Client: The target is a bacterial cupin domain-containing protein: MAINDPFFASGDRDWTDTDPGVKRRIMVWREDMMMVEVTFEKGASGTPHAHHHVQSTYVVEGAFEVTIDGVTQVVEKGGAFLVAPNLVHGVKALAAGHLIDAFSPMREDFL

The starting minibinder is: MSERDRKIVNAFSEMLLRMFEGGERTLNYQQNIRDLAKYQPELFKIVVKRVLEELDDPELKEEVRELAQ

Folding the sequences together gives this model.
Amino acid sequence: MAINDPFFASGDRDWTDTDPGVKRRIMVWREDMMMVEVTFEKGASGTPHAHHHVQSTYVVEGAFEVTIDGVTQVVEKGGAFLVAPNLVHGVKALAAGHLIDAFSPMREDFL
Amino acid sequence: MSERDRKIVNAFSEMLLRMFEGGERTLNYQQNIRDLAKYQPELFKIVVKRVLEELDDPELKEEVRELAQ
């Protein structure tokens, strides 16, 4: 059933493998917003990509080398970054880590 | 083509090469390619053309052509 529940508790959904060493779990969403958990093994990364969704990301745990539109910074636990629409970006986990991504509009391609 | 668009084309061309030459057909790559094809189809066409020019293996070229259909 694809009903969007406004509440999410840890353990409500299983993890999905998305890249080597990377797992994703959708938390809460509606058409205009989606929140997603992502975990990384140390050294895990994906290739740089872009999407039309604006993305805000909060680092729950770990440290990430974040590149946005050619600018690279390390973002650690408690830090955040924002990706404007259609900017090429990517992350590399410098340690085992955990992110929360918020997208607007929703990542329909994840459903 | 704008600098932003050029960066997108470069990033997704590398992604497709990793998928086909490198055998990395992850869910994340598939979803990102689908999103590009849906929302920026003109850039997707440029990416496919570039990747076909870079690939040497005719079997991989055919797989990329099928993806682009």

Where do they meet?

Consultant: The binder's first two helices and adjoining loops cover target strand residues Thr18, Asp19 and Arg24, loops bearing Thr47 to His52, Asp69 and Asn86 to Val88, and helical Asp109 and Phe110. All structures and binding changes here are computed, with no measurement to confirm them.

Client: In binder helix 2, Tyr29 rests against target Thr47. What does tyrosine 29 to asparagine do?

Consultant: The modelled interaction gets much stronger, and this mutant becomes the current lead. Asn29 hydrogen-bonds to Thr47, whose hydroxyl probably suits a compact polar partner. Binder Asn28 gains hydrogen bonds to target Thr18 and Arg24, and binder Met15 meets Thr47, while binder Arg18 and Thr26 lose some contact.

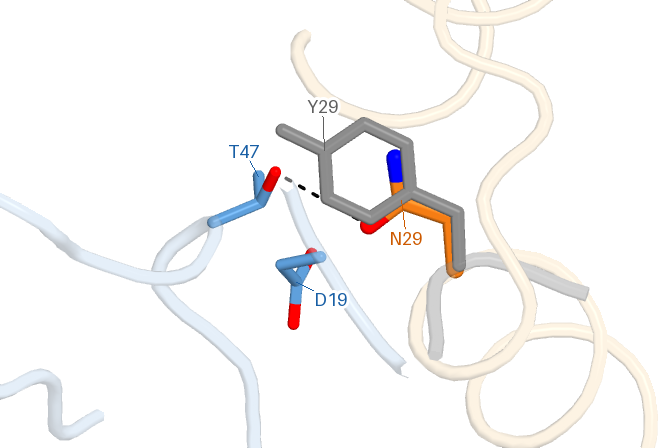
Tyrosine 29 to asparagine near Asp19 and Thr47, with the old side chain gray, the new orange and target residues blue. Dashes in these pictures mark polar contacts in a single prediction; only those that persist from model to model count as bonds in the text.

Client: Ala11, in helix 1, touches target Val88. Gln31, in helix 2, hydrogen-bonds to target Arg24 and the Asp109 backbone and contacts Phe110. What about alanine 11 to leucine with glutamine 31 to glutamate?

Consultant: Predicted binding is far weaker, with no reliable placement of the binder. Leucine may crowd Val88, and glutamate cannot donate a hydrogen bond as glutamine does.

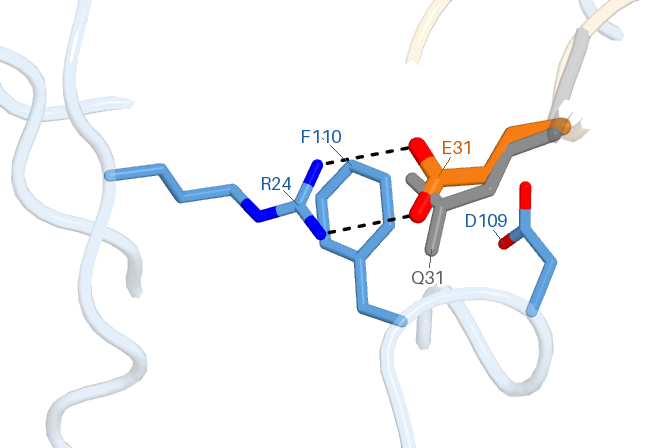
Glutamine 31 to glutamate beside target Arg24, Asp109 and Phe110.

Client: Leu27, in helix 2, lies against target Thr18, their backbones hydrogen-bonded. And leucine 27 to tyrosine?

Consultant: That substitution alone is expected to reduce affinity sharply, and the docking becomes uncertain. The larger ring may keep the backbones from pairing.

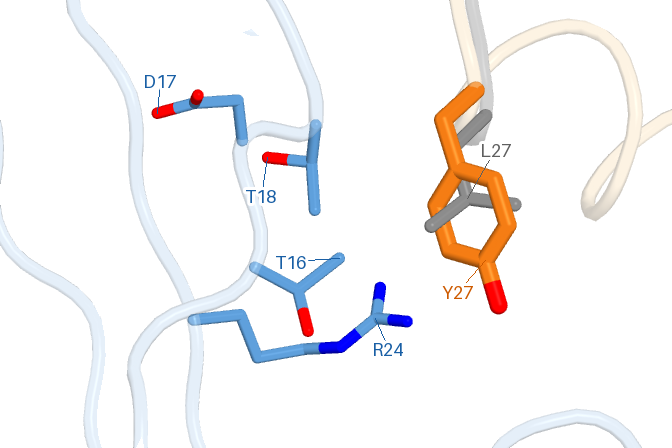
Leucine 27 to tyrosine beside target Thr16, Asp17, Thr18 and Arg24.

Client: In helix 1, Lys7 forms a salt bridge with target Asp69, and Phe12 covers target His49 and Ala50. Suppose we combine lysine 7 to alanine and phenylalanine 12 to leucine?

Consultant: This is a much poorer predicted binder, without a dependable arrangement. Losing either the charge pair or the flat aromatic surface could be responsible.

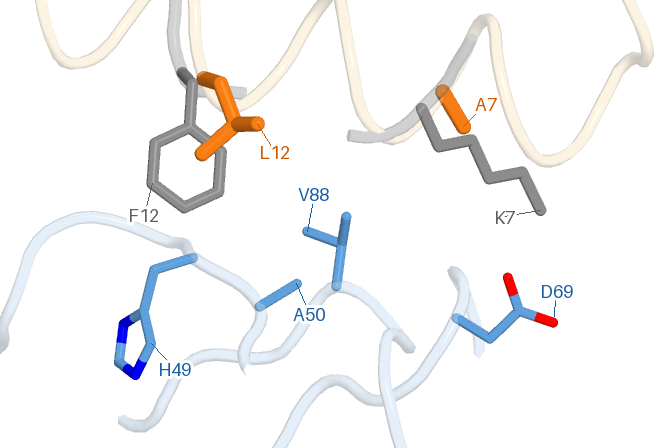
Lysine 7 to alanine and phenylalanine 12 to leucine, overlaid on the earlier pose near target His49, Ala50, Asp69 and Val88.

Client: Arg4, in helix 1, leans on target Asn86, while Asp35, in helix 2, sits near the similarly charged target Asp109. How do arginine 4 to asparagine and aspartate 35 to glycine fare?

Consultant: Predicted binding is stronger, so both enter the current lead. Asn4 hydrogen-bonds to the Asn86 backbone, although binder Ile8 and Gln40 lose contacts with that residue. Gly35 has no lasting target contact. The new bond or relief of repulsion might help, but neither is tested alone.

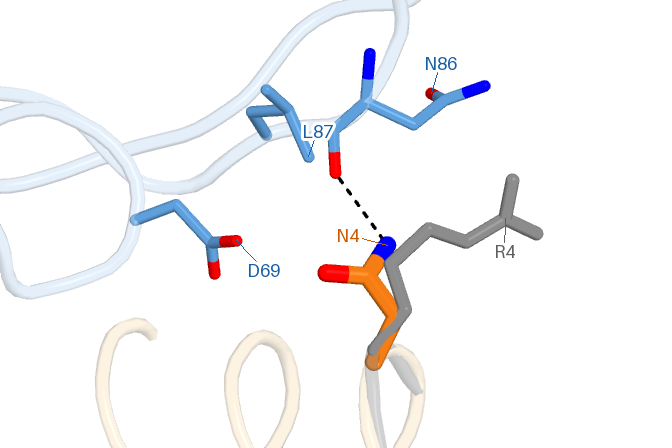
Arginine 4 to asparagine near target Asp69, Asn86 and Leu87.

Client: Ala11 still touches target Val88, and Asn32, in helix 2, meets target His49. What of alanine 11 to leucine with asparagine 32 to aspartate?

Consultant: The modelled interaction gets much weaker, and no trustworthy complex emerges. Both mutants with Leu11 suggest limited room there, though the added negative charge could also matter.

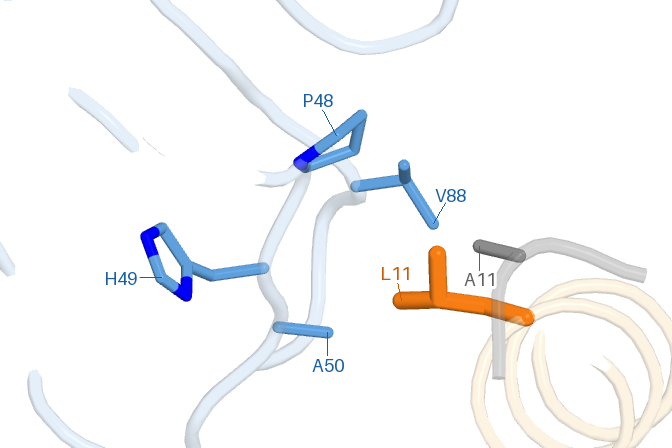
Alanine 11 to leucine near target Pro48, His49, Ala50 and Val88.

Client: Phe12 covers target His49 and Ala50, and binder Arg18, in helix 1, grazes target Thr47. What follows from phenylalanine 12 to alanine and arginine 18 to tyrosine?

Consultant: Predicted binding is far weaker. Neither new residue holds a target contact, and binder Asn28 loses its side-chain bonds to target Thr18 and Arg24. Removing the ring seems the likelier cause, since Arg18 makes so little contact.

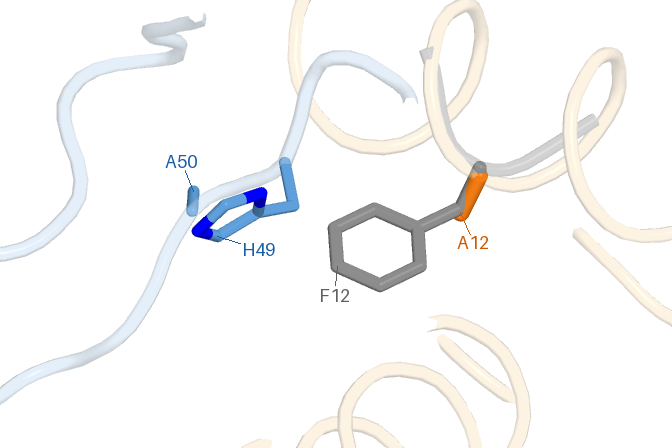
Phenylalanine 12 to alanine beside target His49 and Ala50.

Client: Asn4 bonds to the target's Asn86 backbone, and Gln31 spans its Arg24, Asp109 and Phe110. What about asparagine 4 to arginine with glutamine 31 to asparagine?

Consultant: The pair is expected to reduce affinity greatly. Arg4 touches Asn86 without the hydrogen bond. Asn31 keeps its bonds but rests against Asp109 instead of Phe110, perhaps being too short to reach the ring.

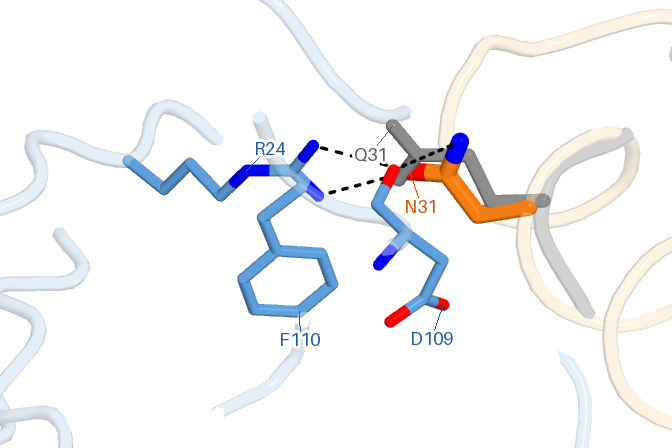
Glutamine 31 to asparagine beside target Arg24, Asp109 and Phe110.

Client: Lys7 pairs with target Asp69, and loop residue Thr26 touches and hydrogen-bonds to target Asp19. And lysine 7 to arginine with threonine 26 to tyrosine?

Consultant: The result is a far poorer predicted binder whose position is unresolved. Arginine preserves the charge, so the bulky tyrosine is a plausible cause, though arginine's shape could also interfere.

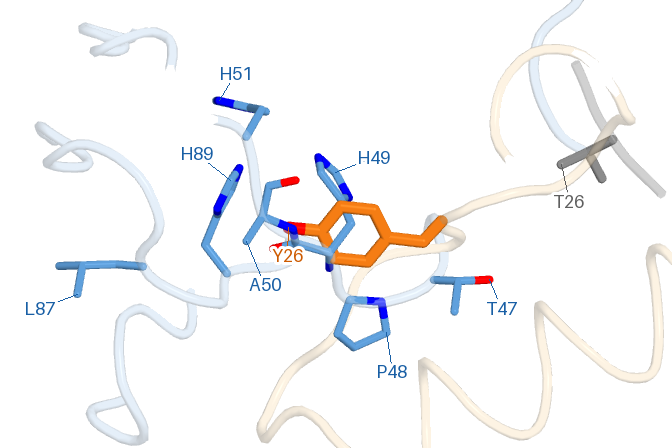
Threonine 26 to tyrosine, from the mutant overlaid on the earlier pose, with target Thr47 to His51, Leu87 and His89 drawn.

Client: Phe12 lies over target His49 and Ala50. Tyr39, in helix 2, contacts target His52 and hydrogen-bonds to Glu108. How about phenylalanine 12 to leucine and tyrosine 39 to asparagine?

Consultant: The modelled interaction gets considerably weaker. Leu12 only brushes its partners, and Asn39 bonds to His52 but not Glu108. Binder Met15 and Asn28 also lose contacts. Smaller side chains probably cover these histidines less well than rings do.

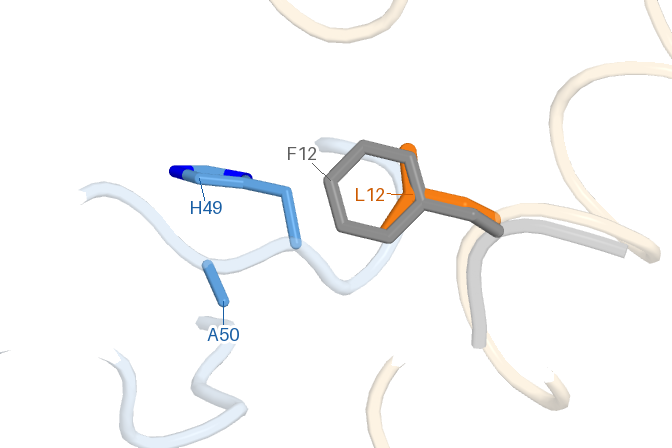
Phenylalanine 12 to leucine beside target His49 and Ala50.

Client: Ala11 adjoins target Val88, and loop residue Gln40 skims target Asn86. What happens with alanine 11 to lysine and glutamine 40 to proline?

Consultant: Predicted binding is much weaker, with no convincing fit. Lysine brings length and charge to a nonpolar contact, while proline may distort the loop.

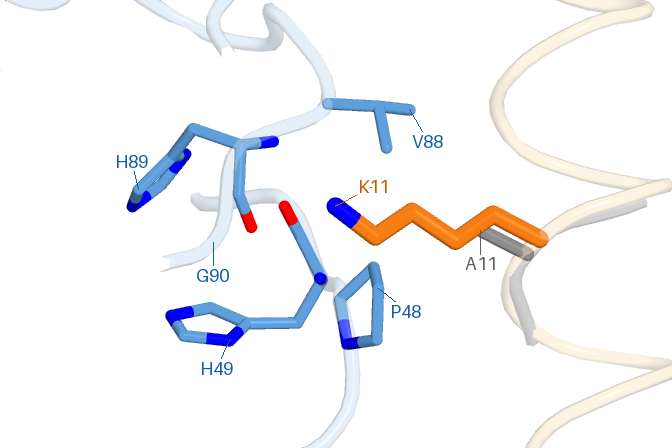
Alanine 11 to lysine, overlaid on the earlier pose near target Pro48, His49 and Val88.

Client: Asn4 and Asn29 hydrogen-bond to target Asn86 and Thr47, respectively. What about asparagine 4 to arginine with asparagine 29 to glycine?

Consultant: Together they are expected to reduce affinity substantially. Arg4 lies against target Asn86 and Leu87, and Gly29 keeps no contact. Both hydrogen bonds disappear, as do binder Asn28's side-chain bonds to target Thr18 and Arg24. Mere shrinkage may therefore not explain Asn29's benefit.

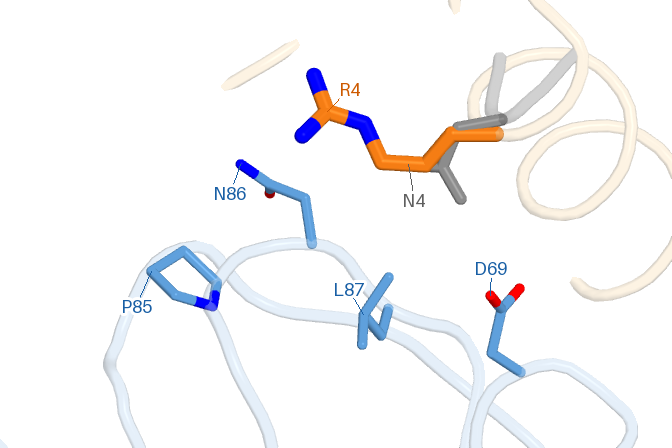
Asparagine 4 to arginine near target Asp69, Pro85, Asn86 and Leu87.

Client: With Phe12 on target His49 and Ala50, and Gln31 at target Arg24, Asp109 and Phe110, how do phenylalanine 12 to methionine and glutamine 31 to lysine compare?

Consultant: They give a much poorer predicted binder that cannot be placed reliably. Methionine lacks the ring, and lysine cannot accept a hydrogen bond from Arg24 and may repel it.

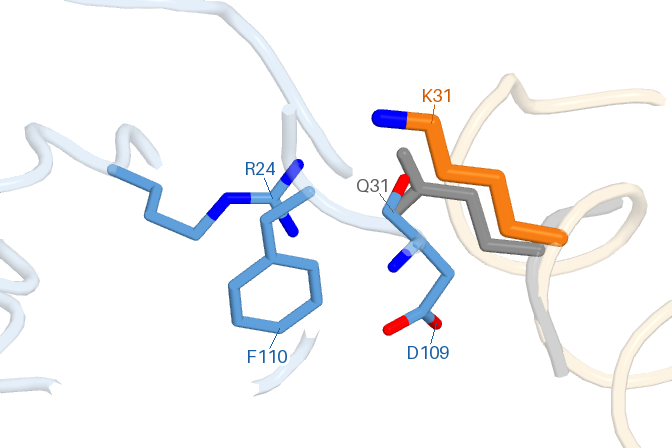
Glutamine 31 to lysine, overlaid on the earlier pose beside target Arg24, Asp109 and Phe110.

Client: Thr26 bonds to target Asp19, and Asn29 to target Thr47. And threonine 26 to glutamine with asparagine 29 to histidine?

Consultant: The modelled interaction gets weaker. Both bonds survive, and Gln26 additionally touches target Thr18 and Pro20. However, binder Met15 leaves target His49, and Gln31 leaves target Phe110. The larger residues may shift the binder.

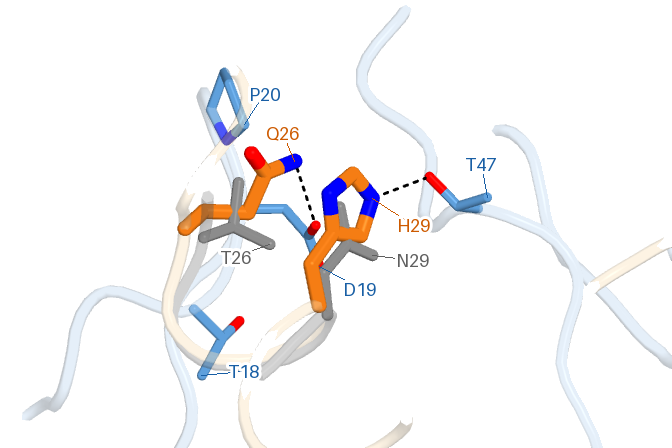
Threonine 26 to glutamine and asparagine 29 to histidine near target Thr18, Asp19, Pro20 and Thr47.

Client: Neither Gly35 nor binder Arg50, in helix 3, consistently touches the target. What do glycine 35 to glutamate and arginine 50 to glutamine do?

Consultant: They are expected to enhance affinity, and both join the current lead. Glu35 contacts target Asp109 despite their like charges, while Gln50 stays out of the interface. The contacts do not explain the gain. Glutamate may stabilize the helix better than glycine, but neither substitution is isolated.

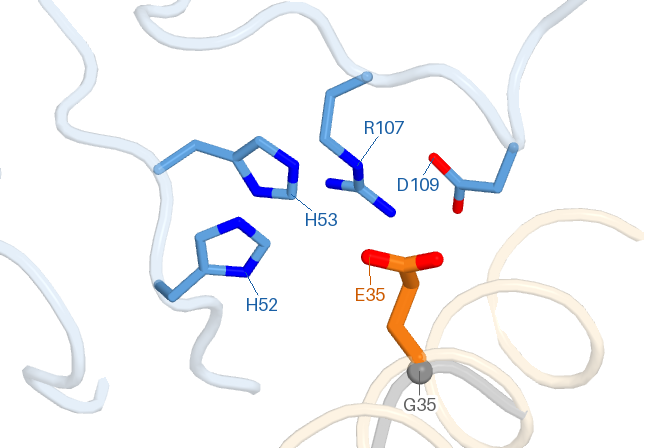
Glycine 35 to glutamate near target His52, His53, Arg107 and Asp109.

Client: Phe12 still covers target His49 and Ala50, and Thr26 bonds to target Asp19. What about phenylalanine 12 to serine with threonine 26 to leucine?

Consultant: Predicted binding is far weaker. Ser12 loses contact, and Leu26 touches target Asp19 and Pro20 without hydrogen bonding. Binder Asn28 also loses its bond to target Arg24. Both lost ring coverage and the missing hydroxyl at 26 may contribute.

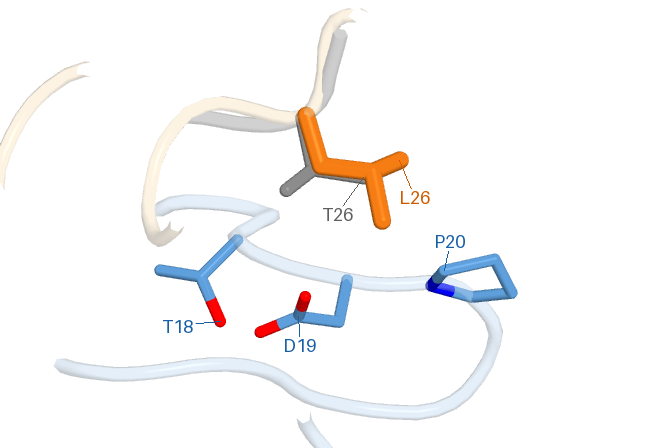
Threonine 26 to leucine near target Thr18, Asp19 and Pro20.

Client: Which design comes out best?

Consultant: The one carrying Asn4, Asn29, Glu35 and Gln50, a far better predicted binder than the start, with a confidently modelled interface: MSENDRKIVNAFSEMLLRMFEGGERTLNNQQNIRELAKYQPELFKIVVKQVLEELDDPELKEEVRELAQ

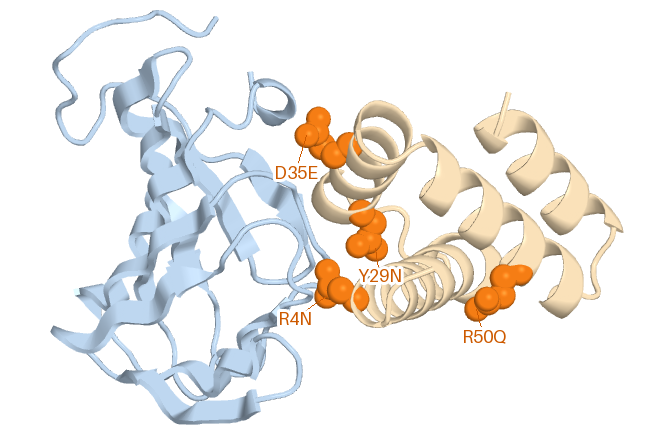
The final complex, with the target pale blue, the binder pale orange and side chains differing from the start as orange spheres.

Client: What does this target want from a binder?

Consultant: The predictions favor compact polar binder residues: Asn29 at target Thr47, Asn4 at the Asn86 backbone, and Thr26 and Asn28 along Thr18 and Asp19. They favor Leu27 beside that strand, and Gln31 linking target Arg24, Asp109 and Phe110. Elsewhere they favor aromatic Phe12 and Tyr39 against target His49 and His52, small Ala11 at Val88, and positive Lys7 opposite Asp69.

They disfavor bulk at binder positions 11, 26, 27 and 29, charge or shortening at 31, and losing the ring at 12. Only the substitutions to Asn29 and Tyr27 are assessed alone, so the other preferences are less certain.